# Fitting a nanobody to acylphosphatase

Our starting design is a 124-residue nanobody that sits against a largely helical surface of a bacterial acylphosphatase. All three of its binding loops, the CDRs, take part, with CDR2 supplying most of the contact.

Target: MTRRARVAADHRPEAVPNSTDEKNLSVPVRAYRVTGRVQGVGFRWFTSRAAKELGVSGTVYNHSDGSVRVHARGALALLDQLETIIARGPVAGKVEAVERVEPSQTVKADGFRIQRTP

Starting nanobody: QVQLVESGGGLVQAGDSLTLSCAASGRTSSIKYVGWFRQHPGKEREFVASILASFGATYYADSVKGRFTISRDDVKNMVYLQMNSLKPEDTAVYYCAATTRPISTLSPDEFDYWGQGTQVTVSS

Here is the predicted structure of the unmutated complex.
Amino acid sequence: MTRRARVAADHRPEAVPNSTDEKNLSVPVRAYRVTGRVQGVGFRWFTSRAAKELGVSGTVYNHSDGSVRVHARGALALLDQLETIIARGPVAGKVEAVERVEPSQTVKADGFRIQRTP
Amino acid sequence: QVQLVESGGGLVQAGDSLTLSCAASGRTSSIKYVGWFRQHPGKEREFVASILASFGATYYADSVKGRFTISRDDVKNMVYLQMNSLKPEDTAVYYCAATTRPISTLSPDEFDYWGQGTQVTVSS
Repeated sequence: MTRRARVAADHRPEAVPNSTDEKNLSVPVRAYRVTGRVQGVGFRWFTSRAAKELGVSGTVYNHSDGSVRVHARGALALLDQLETIIARGPVAGKVEAVERVEPSQTVKADGFRIQRTP
Repeated sequence: QVQLVESGGGLVQAGDSLTLSCAASGRTSSIKYVGWFRQHPGKEREFVASILASFGATYYADSVKGRFTISRDDVKNMVYLQMNSLKPEDTAVYYCAATTRPISTLSPDEFDYWGQGTQVTVSS
């Protein structure tokens, strides 16, 4: 069994797009507000590791309201998986809610990083 | 570097269940994703289900969600596809596939290692 050439296939379900993904198509971005016991429990490292394993780009940071904020860019299937993982959270924490919110920053396809507090 | 062997295919009737197995060998600790794909006669391979090795997250194509379950046994280096409520539309060659790198999509081109395939035929 050998490697195959890359073909991207990532489309929004609300449109009826071509099933073949093209490089210039809009790549989905989601933002999350994660609440609960989520700061100081390794949540940002947990999220960063999951995103890197999935190949999802974006950022995670602590917010002054006590939540963790996530911006994620990638195929919808990968974002769905990331959302499931962050809803479970690290052992030391307790996620009470994962809320989809409007993105507050542009997300580039340049990997996933822990963002410093502004 | 990674070898995959599928088994468990066969001929069944609509409504039946079937479990496919995928045995992995070689550098199995490097596997990041295992997926099942299928190929209908005259068509390209399509995604069925995947499992992320490090976090155990699963994902399913809409056409099989609720009927199929992917799981793994790390001790035996096995990945399973439990297929319930089979329909004639599920008739295909089923392939186990794996990758050792991050992927940007769940397309077949993102997976580097493939089994030989196992035929599943569902008669009405």

Every structure and binding outcome here comes from prediction, and none has been measured. Numbering runs sequentially along each chain and follows no antibody scheme.

In the binder's CDR1, Lys32 forms a salt bridge with target Glu53, while Tyr33 rests on target Leu54 and hydrogen-bonds to Gln81. In CDR2, Leu52 lies against target Glu53 and Leu54, Ser54 against Glu53, and Ala57 against Ile85. Binder Phe55 nestles among target Phe46, Arg49, Ala50, Glu53 and Ile85, and makes a backbone hydrogen bond to Arg88. Binder Tyr59 covers target Ala77, Asp80 and Gln81, hydrogen-bonding to Asp80. From CDR3, Leu106 meets target Ala77.

Each mutant is made from, and compared with, the best design so far, which we call the current lead.

## CDR1 against target Leu54 and Gln81

Q: What is the binding outcome of p.Tyr33Val?

A: A large predicted reduction. Binder Tyr33 offers a ring to target Leu54 and a hydrogen bond to Gln81, whereas valine's side chain is short and cannot hydrogen-bond. The mutant has no reliable placement on the target, so we can only infer that these losses are responsible.

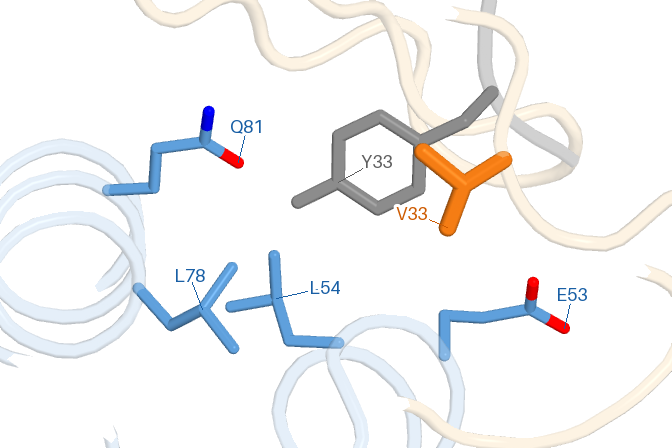
The binder mutation p.Tyr33Val, with the old side chain in gray, the new one in orange, and target Glu53, Leu54, Leu78 and Gln81 in blue. These views use one predicted model apiece and draw its polar contacts as dashes; the discussion ignores those that don't recur across predictions.

## The CDR3 loop

Q: Does p.Ser104Pro reduce the binder's affinity for the target?

A: Yes, predicted affinity falls sharply. Binder Ser104 only grazes target Ala75 and Leu78, yet with proline no convincing complex emerges. Proline restricts the backbone and removes its amide hydrogen, so it may distort the loop.

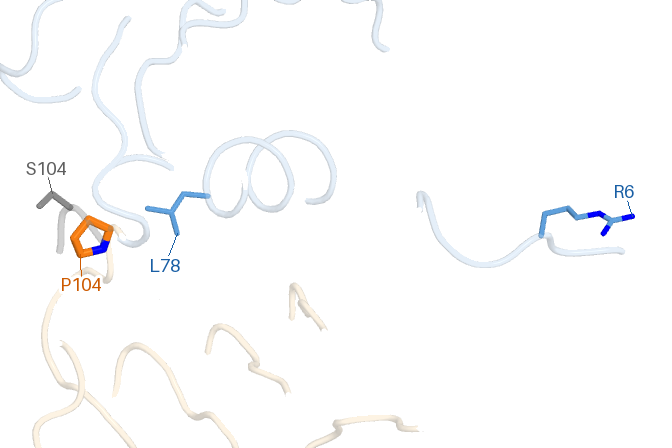
The site of p.Ser104Pro, with target Arg6 and Leu78.

Q: Does p.Phe111Val give the target a stronger partner than the current lead?

A: No, a much weaker one is predicted. Binder Phe111 has no lasting contact with the target, and the mutant's placement is uncertain, so contacts do not explain this. Perhaps the ring supports CDR3 from within the nanobody.

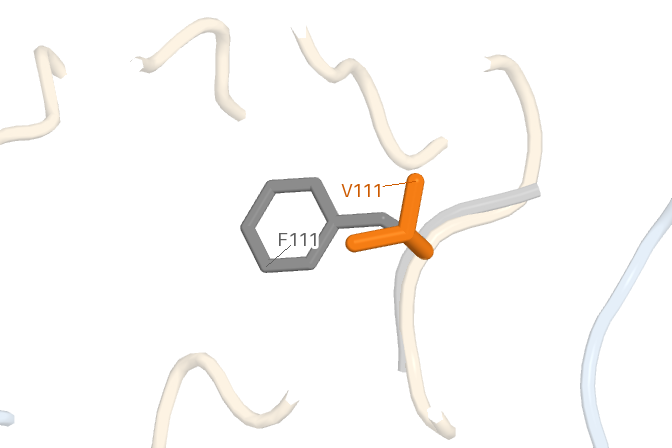
The p.Phe111Val mutant laid onto the earlier design's pose, with no target residue near enough to draw.

Q: Is there any binding penalty from p.Ser104Asp?

A: Yes, a heavy one in the prediction. Serine's light touch on target Ala75 and Leu78 again gives way to an uncertain arrangement. Aspartate adds charge where proline adds rigidity, and since both fare badly, this position may need a small, neutral residue that leaves the backbone free.

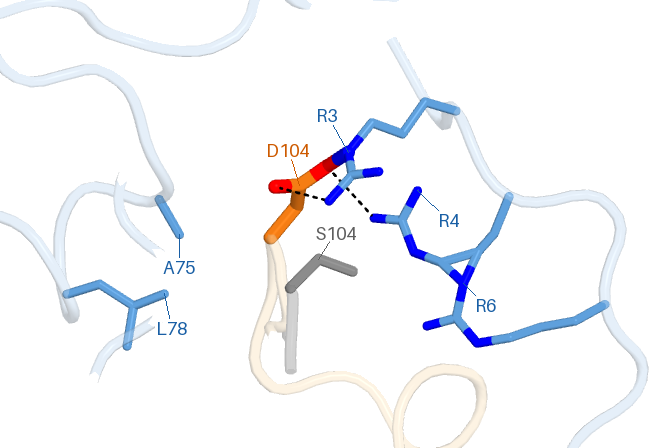
The site of p.Ser104Asp, with target Arg3, Arg4, Arg6, Ala75 and Leu78.

## CDR1 position 33

Q: What does p.Tyr33Phe do to the strength of the complex?

A: It is predicted to weaken it. Phenylalanine keeps the ring that lies on target Leu54 but lacks the hydroxyl for bonding to Gln81, and the mutant finds no dependable pose. The loss is milder than with valine, suggesting that both size and the polar tip contribute.

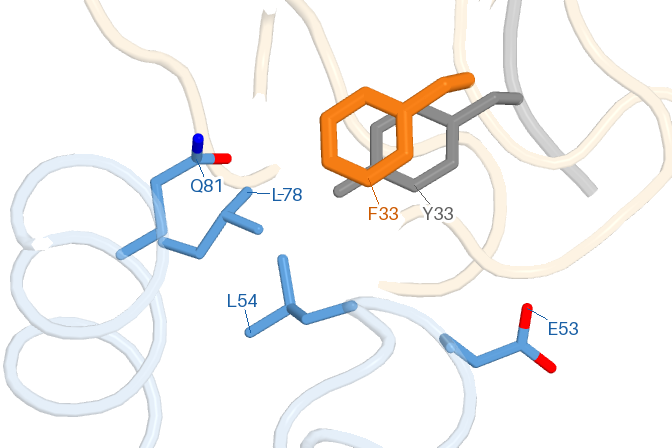
The site of p.Tyr33Phe, with target Glu53, Leu54, Leu78 and Gln81.

Q: What is the outcome for binding of p.Tyr33Arg?

A: A large predicted improvement, and this mutant becomes the current lead. Arginine gives up the packing against target Leu54 but keeps the hydrogen bond to Gln81. The pose shifts: binder Lys32 loses its salt bridge to target Glu53, and binder Ser54 trades packing against that glutamate for a backbone hydrogen bond.

Tyrosine and arginine can both extend a hydrogen-bond donor toward target Gln81, which valine and phenylalanine cannot. That is plausibly what this position needs, although the contacts do not show why arginine does so much better than tyrosine.

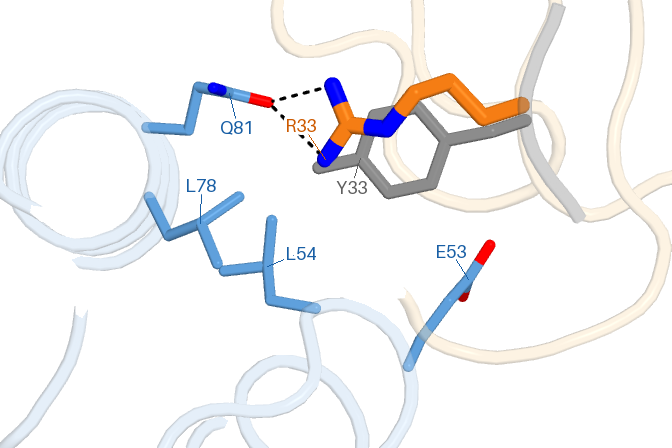
The site of p.Tyr33Arg, with target Glu53, Leu54, Leu78 and Gln81.

## The target helix from Ala77 to Arg88

Q: Does p.Leu106Ile lower affinity for the target?

A: Yes, the computed affinity drops. Leucine and isoleucine both rest against target Ala77, so the contacts leave the difference unexplained. Isoleucine branches closer to the backbone, and that shape may fit less comfortably despite its equal size.

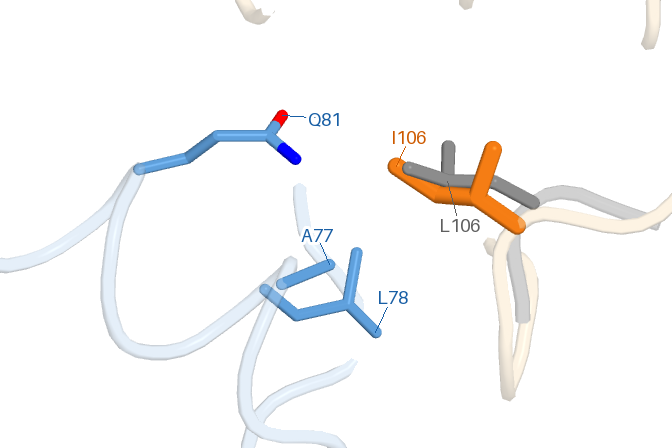
The site of p.Leu106Ile, with target Ala77, Leu78 and Gln81.

Q: Would the target find a stronger partner in p.Ala57Ser than in the current lead?

A: No, a weaker one, as modelled. Serine touches target Ile85 just as alanine does, and binder Leu52 even gains contact with target Glu53. A likely cost is the hydroxyl, a polar group placed against a hydrocarbon side chain that cannot hydrogen-bond with it.

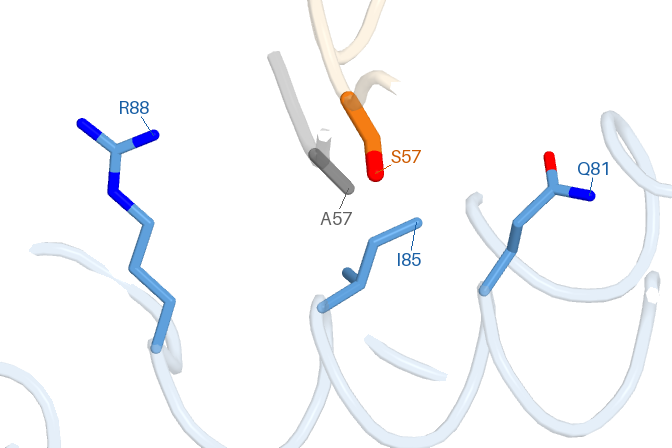
The site of p.Ala57Ser, with target Gln81, Ile85 and Arg88.

## The base of CDR3

Q: Any binding penalty from p.Thr99Val?

A: None; it is a predicted bonus, and Val99 joins Arg33 in the current lead. Neither threonine nor valine stays in touch with the target, so the contacts offer no explanation. Replacing a hydroxyl with a methyl group preserves the branched shape and might improve packing beneath the loop.

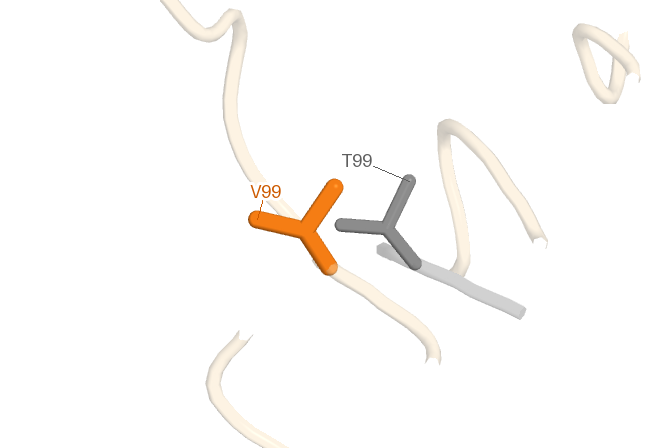
The site of p.Thr99Val, with no target residue near enough to draw.

## CDR2 across the target's helices

Q: What does p.Leu52Tyr do to the strength of the complex?

A: It greatly weakens the modelled complex. Binder Leu52 fits against target Glu53 and Leu54, while the tyrosine mutant cannot be placed with confidence. The longer, rigid side chain may simply need more room than this spot offers.

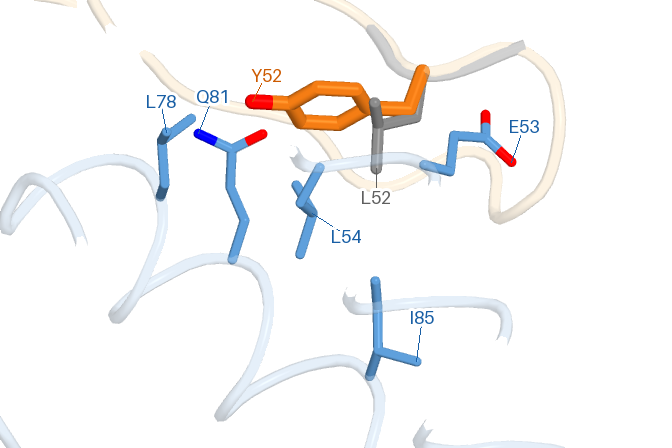
The p.Leu52Tyr mutant laid onto the earlier design's pose, with target Glu53, Leu54, Leu78, Gln81 and Ile85.

Q: How does binding come out with p.Phe55Gln?

A: Much reduced, by prediction. In the current lead, binder Phe55 lies among target Phe46, Arg49, Ala50 and Ile85; with glutamine, no clear binding arrangement is found. Those neighbours, including the hydrocarbon stem of the arginine, offer a largely nonpolar surface that probably suits an aromatic ring better than a flexible amide.

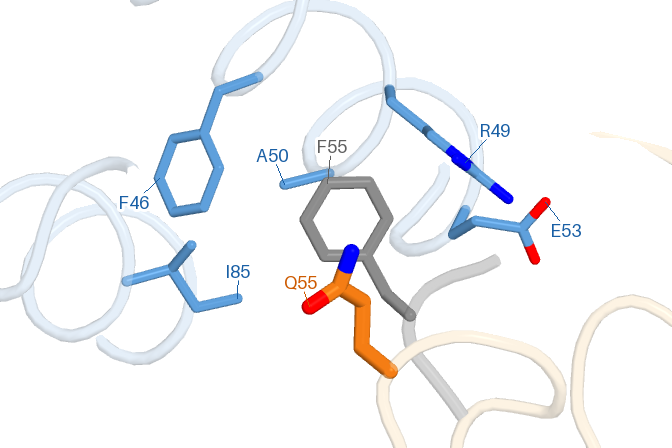
The site of p.Phe55Gln, with target Phe46, Arg49, Ala50, Glu53 and Ile85.

Q: Does p.Ala57Val reduce the binder's affinity?

A: No, it raises predicted affinity substantially, and the current lead now carries Val57 alongside Arg33 and Val99. Where alanine reaches only target Ile85, valine also meets Gln81 and Thr84. Its extra methyl groups appear to fill space along the helix without the polarity that serine brings.

Elsewhere, binder Lys32 recovers its salt bridge to target Glu53, and binder Phe55 its backbone hydrogen bond to target Arg88. Binder Ser54 returns from backbone hydrogen bonding to packing against target Glu53. Some of the gain may therefore come from how the whole interface settles.

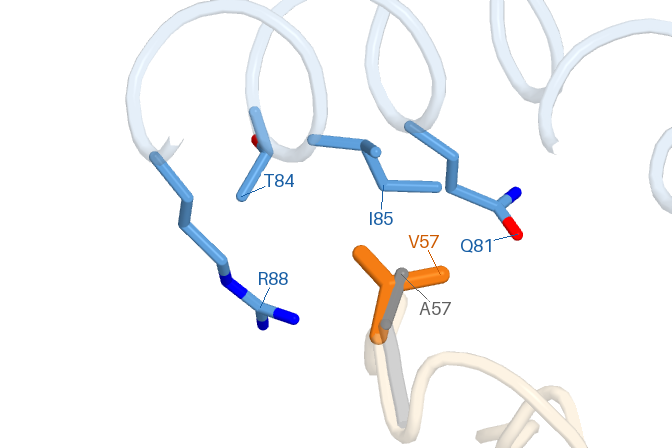
The site of p.Ala57Val, with target Gln81, Thr84, Ile85 and Arg88.

Q: Can p.Ser50Asn offer the target a stronger partner than the current lead?

A: No, the prediction is a weaker one. Both serine and asparagine merely brush target Gln81, but in the mutant, binder Val57 loses its contact with that glutamine. The larger amide may disturb its neighbours' fit while adding little of its own.

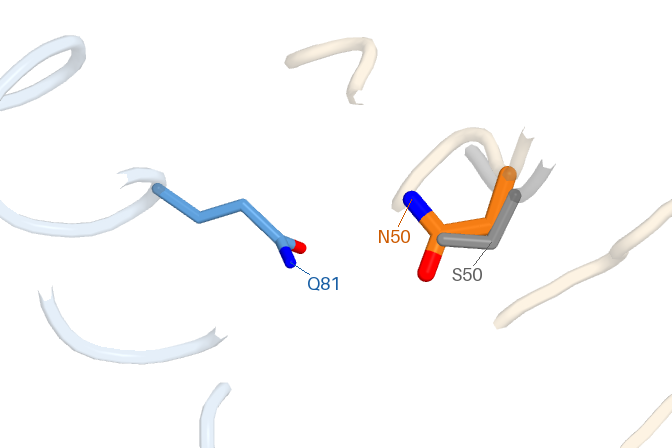
The site of p.Ser50Asn, with target Gln81.

## CDR3 beside target Leu54

Q: Does p.Ile103Tyr carry a binding penalty?

A: Yes, a large predicted penalty. Either side chain only skims target Leu54, Gly55 and Leu78, so the local contacts do not account for it. Binder Phe55 does lose contact with target Glu53, hinting that the bulkier residue changes how the nanobody sits.

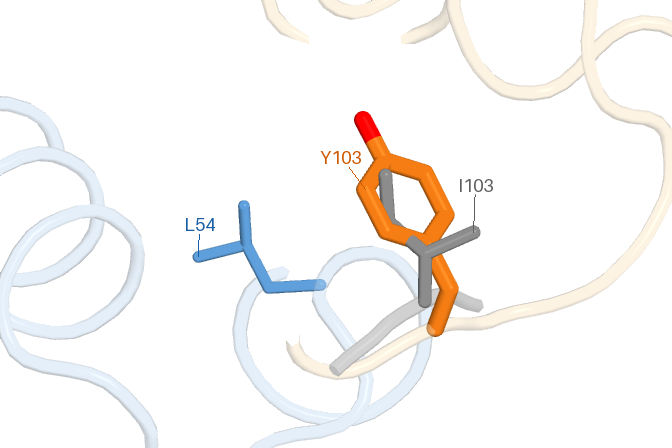
The site of p.Ile103Tyr, with the old binder laid onto the new pose and target Leu54 drawn.

## CDR2 beside target Thr84 and Ile85

Q: What happens to the strength of the complex with p.Val57His?

A: It is predicted to fall steeply. Histidine meets the same target residues as valine, Gln81, Thr84 and Ile85, but the surroundings rearrange. Binder Ala53, Ser54 and Phe55 gain backbone hydrogen bonds to target Glu53, while that glutamate loses its salt bridge with binder Lys32 and its packing with Ser54. The backbone bond from binder Phe55 to target Arg88 also disappears.

We may infer that the larger, more polar ring pushes CDR2 into a poorer fit. Notice that new hydrogen bonds do not guarantee a better design.

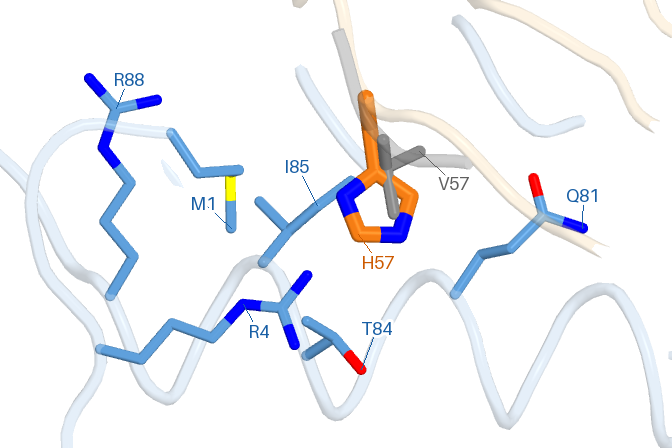
The site of p.Val57His, with target residues including Gln81, Thr84, Ile85 and Arg88.

## The whole interface

The best design overall combines p.Tyr33Arg, p.Ala57Val and p.Thr99Val. It is predicted to bind far better than the starting nanobody, and its interface is modelled with confidence.

Final nanobody: QVQLVESGGGLVQAGDSLTLSCAASGRTSSIKRVGWFRQHPGKEREFVASILASFGVTYYADSVKGRFTISRDDVKNMVYLQMNSLKPEDTAVYYCAAVTRPISTLSPDEFDYWGQGTQVTVSS

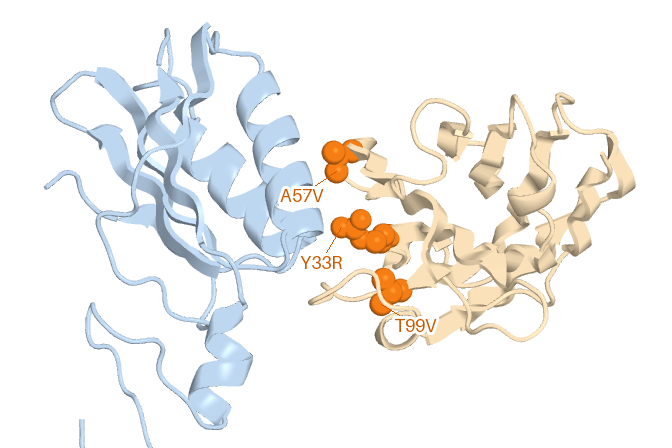
The final complex, with the target in pale blue, the binder in pale orange, and the side chains from p.Tyr33Arg, p.Ala57Val and p.Thr99Val as orange spheres.

So what does this target want from a binder? The predictions favor a closely fitted nonpolar core in CDR2: aromatic Phe55 in the patch around target Phe46 and Ile85, Leu52 against target Glu53 and Leu54, and compact, branched Val57 against target Gln81, Thr84 and Ile85. At binder position 33 they favor a long hydrogen-bond donor reaching target Gln81, with arginine the best of those tried.

Around this core, binder Leu106 suits target Ala77 better than isoleucine does. Binder Lys32 pairs with target Glu53, Ser54 lies against it, and binder Tyr59 hydrogen-bonds to target Asp80, though no mutant tests these positions. Residues with little or no contact matter too: the predictions favor Val99 in the binder, along with keeping Ser50, Ile103, Ser104 and Phe111.

They argue against polar replacements at binder positions 55 and 57, a side chain that cannot hydrogen-bond at 33, extra bulk at 50, 52 or 103, proline or aspartate at 104, and shrinking Phe111 to valine.